# Side-chain replacements in an antibody Fv against ribosomal protein uS5

The target was bacterial small ribosomal subunit protein uS5: MRRMIRKNTRIKDEFDSKLLDLARVSHTRAGGKKIRFRAVMVIGNKKGKVGVASASGLDVAAAIGKATRLAKKKAIEVPTINETIPHEVFAKFSSAKVLLKPQKKGRGLVAGGTVRVICSLAGIKNISSKVLGTTRNKLNNAMAVIKALKQLKTRN

The starting Fv, numbered sequentially along each chain, was: VH: DVQLVESGGGLVQPGGSRKLSCSASGFYIIIRRMHWVRQAPEKGLEWVAYIKQIDNEKYYADTVKGRFTISRDDPKNTLFLQMTSLRSEDTAMYYCVREYDELLDEDGNFWGQGTTLTVSS VL: DIVMTQATSSVPVTPGESVSISCRSSKSVVNSSGENKLYWFLQRPGQSPQLLIYRASNRASGVPDRFSGSGSGTAFTLTISRLEAEDVGVYYCMQNLYVSLTFGAGTKLELK

Structure prediction before any mutation:
């Protein structure tokens, strides 16, 4: 029934997705080299839900599709207040370390790369971050951000 | 460098069929919102169709519903517009369009150069 | 269904002058995050459309600061200060809140 109504009047989809990293991986085996792709995907609804996952596939599209499905399954809810996070949080994942700080309205996303993508898809308008680790592993940095966001608490 | 190259236009008789192609390079179309937009001679821009990134969700302008199908071949990084039951009012320049994303895009033209379809006896 | 209206179809212009182009939407183009999903494009003669302004007021990369956008909700304005000869062409507003993209009819700037 609802699919018979004019689709053109729908506001754009609840979930958006971004490719954070894509790597081509070769493996040497008895039959020669095998090529696989590994994708890291971030998904979010810009209203507090965000997820991150990695997956491999035989082509780029397969890796992206699988990672997206996994990221939706792993999605978390992030509490926000006044378009920012409720309090400062720190997390470590492997060698990745991240500090997230609330910011006043109008300051925007004072964050780079991985943090900016995740916070934007979570719907966080104002935040700052410091990446305190030295790793360039985008998945590990993303997982550190997710771990930090999971620590957020609302006051009662 | 980002490029979008349309092809497959030309002269077609009313009631005929045609498939337009858009070859993309410099990015993967599976992760972007992709559209077809057309412009009739000396007229404005008219949205035709949209395919959502990642999944197969598709949307069409009422003027083309039931006649046109948007699709993509992700391994070949190519967008398509299959057109059937063509009418003279479908005569236009057809553009392949990558929707702007301020998180991902730095600059540049997000429209192809277009391919012309002429529906005439 | 959302209608985008550009009341003026053509404006004769002289280099050096300031020009404003209006766009109105029949429904609000504000998303749940408070962002105005309103975009401005320039189509120069013989060229594909080029993005000028995103989210009502933000210049796209490489767009000169003589272009500015303003407005919110249902009423928007593109202003070109100190117009240059290369600025002639057709200006379109577009909404991007709904899955369909809806364009205004265009406003053509022509040299006198």
């Amino acid at each position: 029934m609802r699919r018979m109504i004019r689709k053109n009047t729908r506001i754009k989809d609840e979930f958006d997705s971004k490719l954070l990293d894509l790597a081509r991986v070769s493996h040497t085996r008895a039959g020669g080299k095998k090529i696989r792709f590994r994708a890291v995907m971030v998904i979010g609804n810009k209203k507090g839900k965000v997820g991150v996952a990695s997956a491999s596939g035989l082509d780029v599209a397969a890796a992206i599709g699988k990672a997206t499905r996994l990221a939706k399954k792993k999605a978390i809810e992030v509490p926000t207040i006044n378009e920012t996070i409720p309090h400062e949080v720190f997390a470590k994942f492997s060698s990745a370390k991240v500090l997230l700080k609330p910011q006043k309205k109008g300051r925007g996303l004072v964050a780079g790369g991985t943090v900016r993508v995740i916070c934007s898809l979570a719907g966080i308008k104002n935040i700052s971050s410091k990446v305190l680790g030295t790793t360039r592993n985008k998945l590990n940095n993303a997982m550190a951000v997710i771990k930090a966001l999971k620590q957020l608490k609302t006051r009662n | 460098d980002v490029q979008l190259v349309e092809s497959g236009g030309g002269l077609v008789q009313p009631g005929g069929s045609r498939k337009l192609s858009c070859s993309a390079s410099g990015f993967y179309i599976i992760i972007r919102r992709m559209h077809w937009v057309r412009q009739a001679p000396e007229k404005g821009l008219e949205w035709v169709a949209y395919i959502k990134q990642i999944d197969n969700e598709k949307y069409y302008a009422d003027t083309v519903k039931g006649r046109f199908t948007i699709s993509r071949d992700d391994p070949k990084n190519t967008l398509f517009l299959q057109m059937t039951s063509l009418r003279s009012e479908d005569t236009a320049m057809y553009y392949c369009v990558r929707e702007y994303d301020e998180l991902l895009d730095e600059d540049g033209n997000f429209w192809g150069q277009g391919t012309t379809l002429t529906v005439s006896s | 269904d959302i209608v985008m209206t550009q009341a003026t179809s053509s404006v004769p212009v002289t280099p050096g002058e300031s020009v404003s182009i209006s766009c109105r939407s029949s429904k609000s183009v504000v998303n749940s995050s408070g962002e105005n999903k309103l975009y401005w494009f320039l189509q120069r003669p013989g060229q594909s459309p080029q993005l000028l302004i995103y989210r009502a007021s933000n210049r796209a990369s490489g767009v000169p600061d003589r272009f500015s956008g303003s407005g919110s909700g249902t009423a928007f304005t593109l202003t070109i200060s100190r117009l240059e000869a290369e600025d002639v062409g057709v200006y379109y507003c577009m909404q991007n809140l709904y899955v369909s993209l809806t364009f205004g009819a265009g406003t053509k700037l022509e040299l006198k």

All structures and binding effects described here came from computational prediction, not laboratory measurement.

Mutant 1. Light-chain S32R and S33Y gave a variant predicted to bind worse than the starting design, which remained the parent sequence. These CDR-L1 serines had only grazed the target, S32 at K47 and S33 at K46 and K125. Y33 packed against target K47, but R32 found no stable partner. An added positive charge may have been unwelcome near these lysines, though the two replacements were not tested separately.

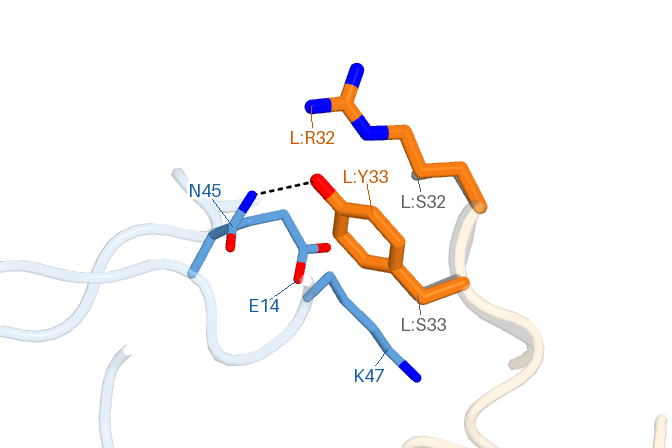
Light-chain S32R and S33Y near target E14, N45 and K47, with old side chains in gray, new ones in orange and target residues in blue. In every panel, a dashed line is a polar contact in that particular model; the discussion ignores those that don't recur across predictions.

Mutant 2. For heavy-chain I54Q and L103F, the predicted outcome was a loss relative to the parent sequence. I54 in CDR-H2 had rested on target T68, and L103 in CDR-H3 on target R116 and S120. The mutant could not be placed reliably on the target, leaving it unclear whether the polar glutamine or the bulkier phenylalanine was responsible.

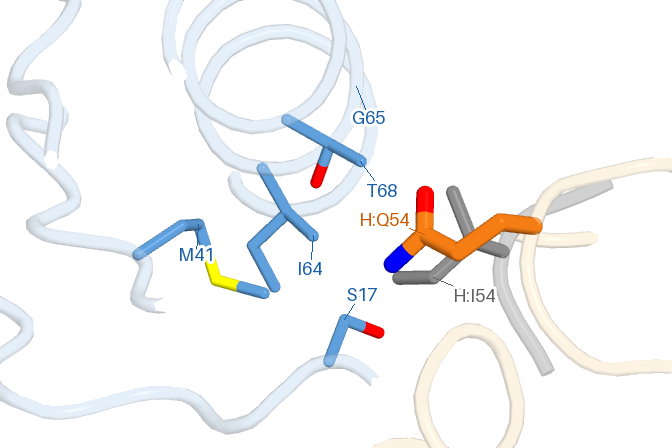
Heavy-chain I54Q with target S17, M41, I64, G65 and T68.

Mutant 3. Carrying heavy-chain R33G, the binder was predicted to bind far worse than the parent sequence, and its position on the target became uncertain. R33 in CDR-H1 had made only glancing contact with target K12 and D16, too little to explain so large a drop. Glycine may have loosened the loop, or the arginine's charge may have mattered near this acidic stretch of the target.

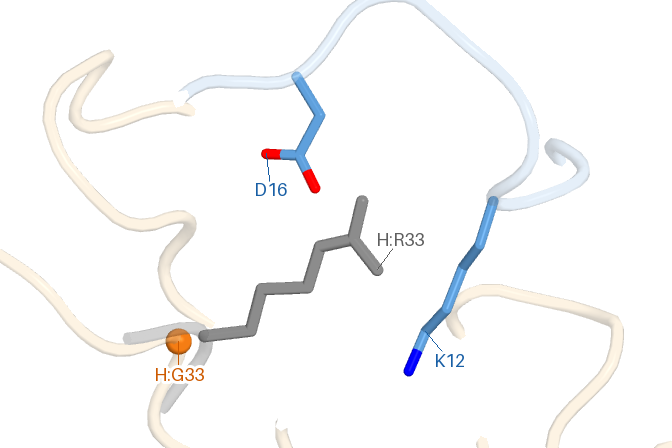
Heavy-chain R33G with target K12 and D16.

Mutant 4. The variant with heavy-chain Y59H and D101H roughly kept its predicted affinity and was not carried forward. In CDR-H2, Y59 had packed on target K7, whereas H59 just brushed R10. In CDR-H3, D101 had formed a salt bridge with target K18, whereas H101 only skimmed D16 and S17. Heavy-chain W47 also left target N8. These contacts, including the salt bridge, therefore seemed dispensable.

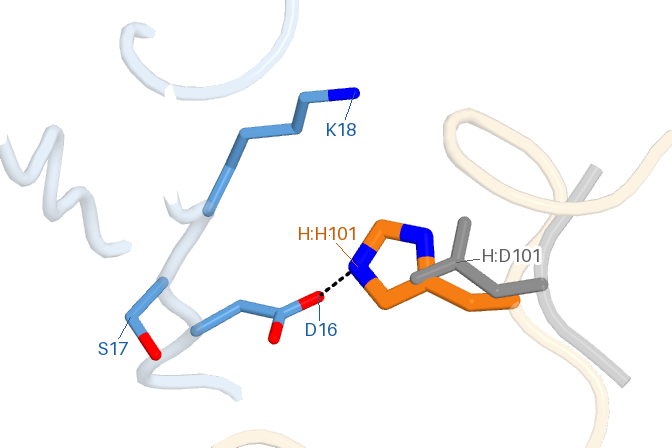
Heavy-chain D101H with target D16, S17 and K18.

Mutant 5. With heavy-chain K52N and N56G, both in CDR-H2, the modelled complex was likely tighter, and this became the parent sequence. K52 gave up its packing and salt bridge with target D13, and neither new residue made a lasting contact. However, neighbouring heavy-chain Q53 now packed on target S17 and hydrogen-bonded to its backbone. A shorter side chain at 52 or a flexible glycine at 56 may have let the loop settle better.

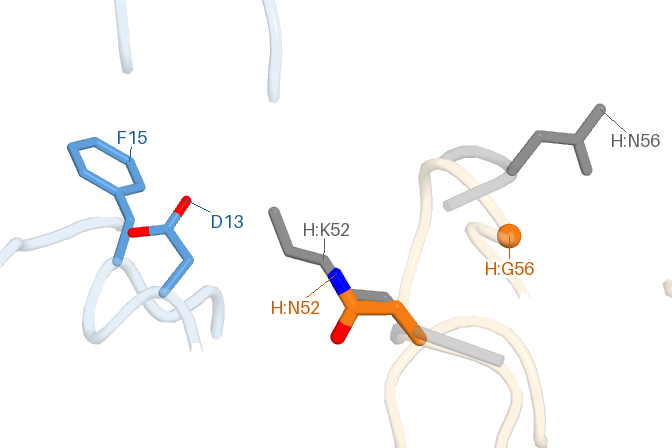
Heavy-chain K52N and N56G with target D13 and F15.

Mutant 6. For heavy-chain R33A with light-chain Y98L, the prediction was much weaker binding. In the new parent sequence, R33 hydrogen-bonded to the backbone of target F15 and formed a salt bridge with D16. Alanine could do neither, and heavy-chain Q53 also lost its hold on target S17. L98 in CDR-L3 preserved the tyrosine's packing on target T9 and I11, making the missing arginine the likelier cause.

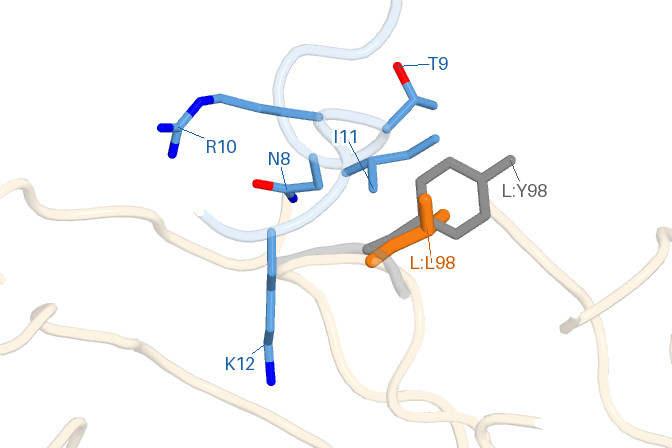
Light-chain Y98L with target N8, T9, R10, I11 and K12.

Mutant 7. The computed outcome for heavy-chain Y28H and R33G was a large loss against the parent sequence, with no dependable binding geometry. Y28 in CDR-H1 had covered target L22 and V60, a hydrophobic surface that a smaller, more polar histidine might suit less well. R33G, which removed the bonds to target F15 and D16, had already been very damaging alone, so the histidine's effect could not be judged.

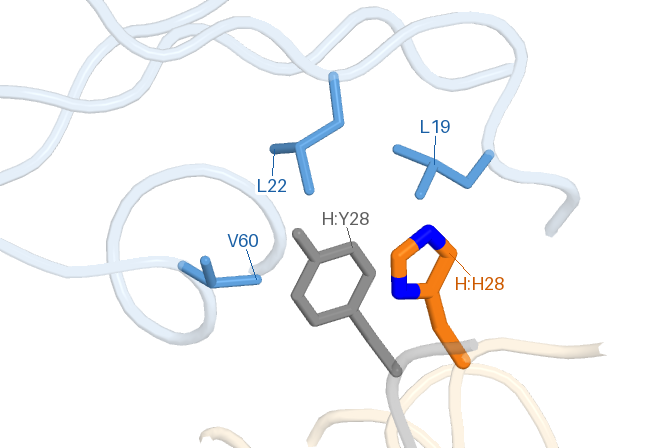
Heavy-chain Y28H with target L19, L22 and V60.

Mutant 8. Bearing heavy-chain D55E and D101L, the binder was expected to bind better, and it became the parent sequence. D55 in CDR-H2 had lacked a consistent partner, while glutamate, one carbon longer, reached target R69 to pack against it and form a salt bridge. D101 had paired with target K18 but also sat near the like charge of D16. Leucine packed on D16 instead, probably relieving that repulsion. Heavy-chain R33 gained a hydrogen bond to the target D13 backbone, while Q53 lost its packing and backbone bond at S17. Either replacement, or both, could have produced the gain.

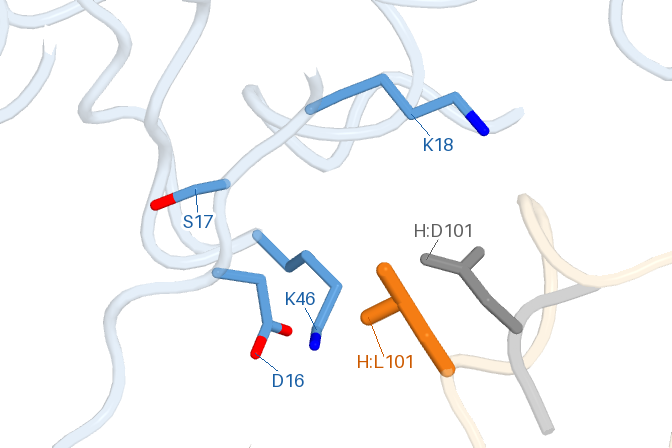
Heavy-chain D101L with target D16, S17, K18 and K46.

Mutant 9. The variant with heavy-chain E99Y and light-chain K27R held about the same predicted affinity, so the parent sequence stayed. In CDR-H3, tyrosine kept the glutamate's packing on target K12 but could not keep its salt bridge. In CDR-L1, R27 packed on target T9, where lysine had made no regular contact. New hydrogen bonds, from heavy-chain R32 to the target S17 backbone and light-chain S32 to target E14, may have helped offset the loss.

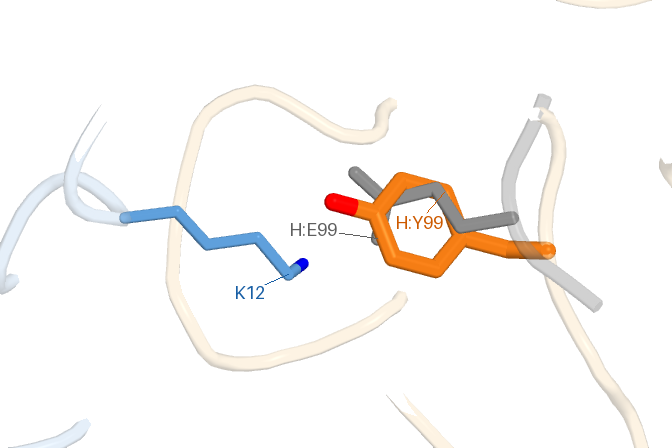
Heavy-chain E99Y with target K12.

Mutant 10. With heavy-chain E55P and light-chain V99D, the modelled complex was likely looser than with the parent sequence. Proline abandoned the salt bridge to target R69 and only brushed K72. In CDR-L3, D99 retained the valine's backbone hydrogen bond and packing with target R10, but not its packing on N8 and K12. Heavy-chain R33 also lost its bonds to target D13. Nearby positive charges were evidently no guarantee that an aspartate would help, although the proline may have driven the loss.

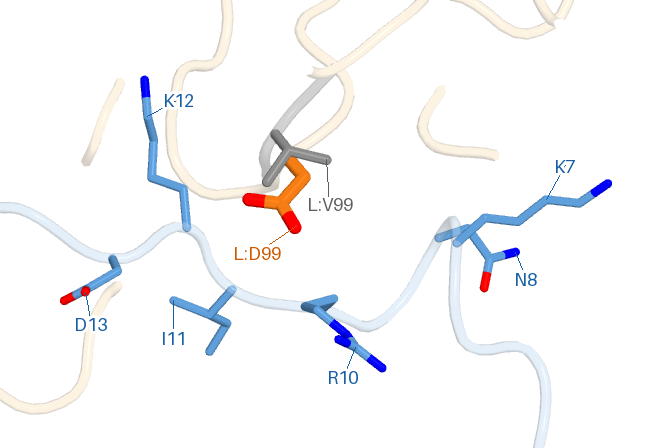
Light-chain V99D with target K7, N8, R10, I11, K12 and D13.

Mutant 11. For heavy-chain I30G and Q53Y, the forecast was far poorer binding. I30 in CDR-H1 had packed on A61 and I64 in a target helix, and glycine left no side chain to do so. Q53 had hydrogen-bonded to target S17 and the F15 backbone, whereas tyrosine bonded to D13 and packed on F15. The salt bridge from heavy-chain E55 to target R69 also disappeared, suggesting a wider disturbance along the helix.

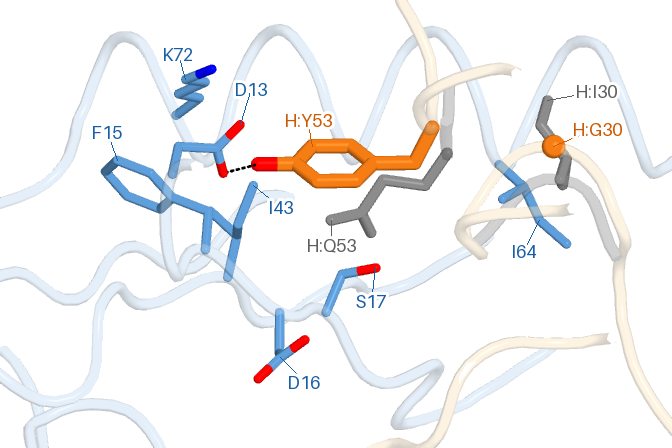
Heavy-chain I30G and Q53Y with target D13, F15, D16, S17, I64 and K72.

Mutant 12. The predicted result for heavy-chain G56D and light-chain Y98F was a loss relative to the parent sequence. Neither residue at 56 engaged the target steadily, while F98 kept the packing on target T9 and I11 and added a backbone hydrogen bond to K12. These direct contacts did not explain the decline. Heavy-chain Y50 lost target K12 and N52 lost a hydrogen bond to target D13, so removing the glycine may have shifted CDR-H2.

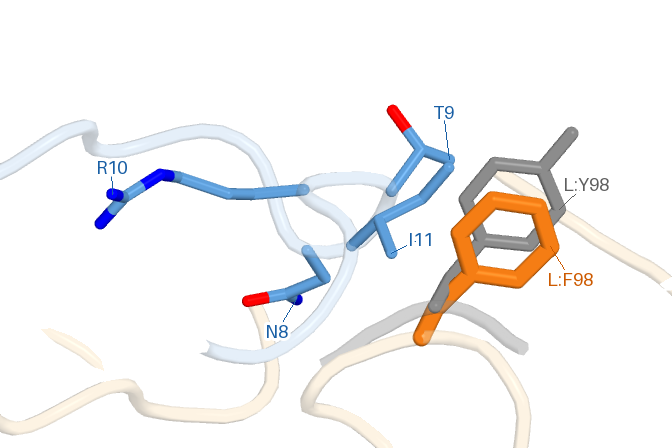
Light-chain Y98F with target N8, T9, R10 and I11.

Mutant 13. Carrying heavy-chain R33F and light-chain Y98F, the binder was predicted to bind worse than the parent sequence. R33 had formed salt bridges with target D13 and D16 and hydrogen bonds to the D13 and F15 backbone. Phenylalanine offered bulk without charge or hydrogen-bond donors, and hardly reached D13 and F15. F98 again packed on target T9 and I11, which pointed toward the lost arginine, though Y98F was never tested alone.

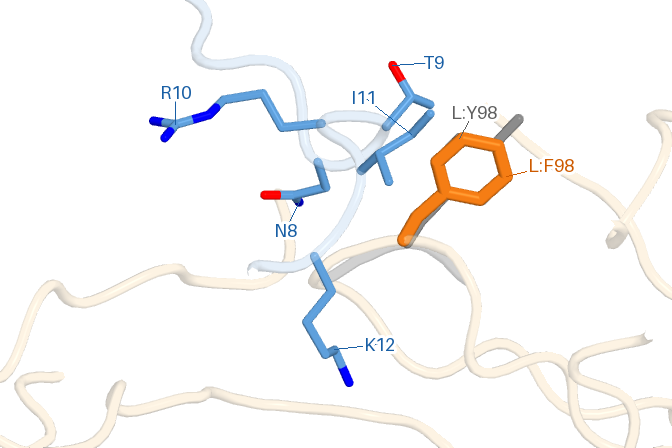
Light-chain Y98F with target N8, T9, R10, I11 and K12.

Mutant 14. The heavy-chain L104F variant gained predicted affinity and became the parent sequence. Leucine at this CDR-H3 position had packed only on target K18. Phenylalanine kept that contact and extended to V117, S120 and L121 on a target helix. The larger ring probably covered hydrophobic surface beyond leucine's reach, outweighing lost packing between heavy-chain Y28 and target L22 and between light-chain S100 and target N8.

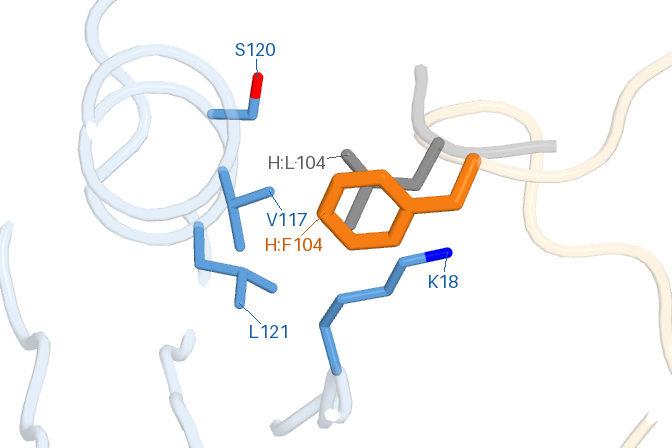
Heavy-chain L104F with target K18, V117, S120 and L121.

The best design overall combined heavy-chain K52N, D55E, N56G, D101L and L104F. It had a confidently modelled interface and was predicted to bind far better than the starting design.

Its sequence was: VH: DVQLVESGGGLVQPGGSRKLSCSASGFYIIIRRMHWVRQAPEKGLEWVAYINQIEGEKYYADTVKGRFTISRDDPKNTLFLQMTSLRSEDTAMYYCVREYLELFDEDGNFWGQGTTLTVSS VL: DIVMTQATSSVPVTPGESVSISCRSSKSVVNSSGENKLYWFLQRPGQSPQLLIYRASNRASGVPDRFSGSGSGTAFTLTISRLEAEDVGVYYCMQNLYVSLTFGAGTKLELK

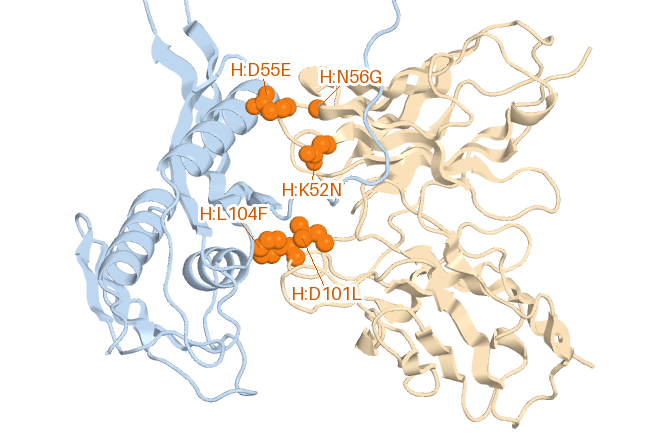
The whole final complex, with the target in pale blue, the binder in pale orange and side chains that differ from the start as orange spheres.

Against this target, the predictions favored arginine at heavy-chain 33, bonding to target D13, F15 and D16, and phenylalanine at heavy-chain 104, against the helix bearing V117 and L121. Both positions were tested by single replacements. Evidence from paired replacements also favored heavy-chain glutamate at 55 for target R69, an uncharged leucine at 101 beside target D16, and asparagine at 52 with glycine at 56.

The rest of the modelled interface relied on hydrophobic side chains at heavy-chain 28, 30, 31 and 54, against the target surface around L19, M41, V60, I64 and T68, and on hydrogen bonds from heavy-chain Q53 to target F15 and S17. Light-chain L97, Y98 and V99 held the target loop from N8 to K12 through packing and backbone hydrogen bonds.

The predictions argued most clearly against replacing heavy-chain R33, since every mutant that did so fared worse. More tentatively, they disfavored stripping hydrophobic side chains from heavy-chain 30 and 54 or light-chain 99, placing proline at heavy-chain 55 or aspartate at 56, and adding bulk or positive charge at light-chain 32 and 33.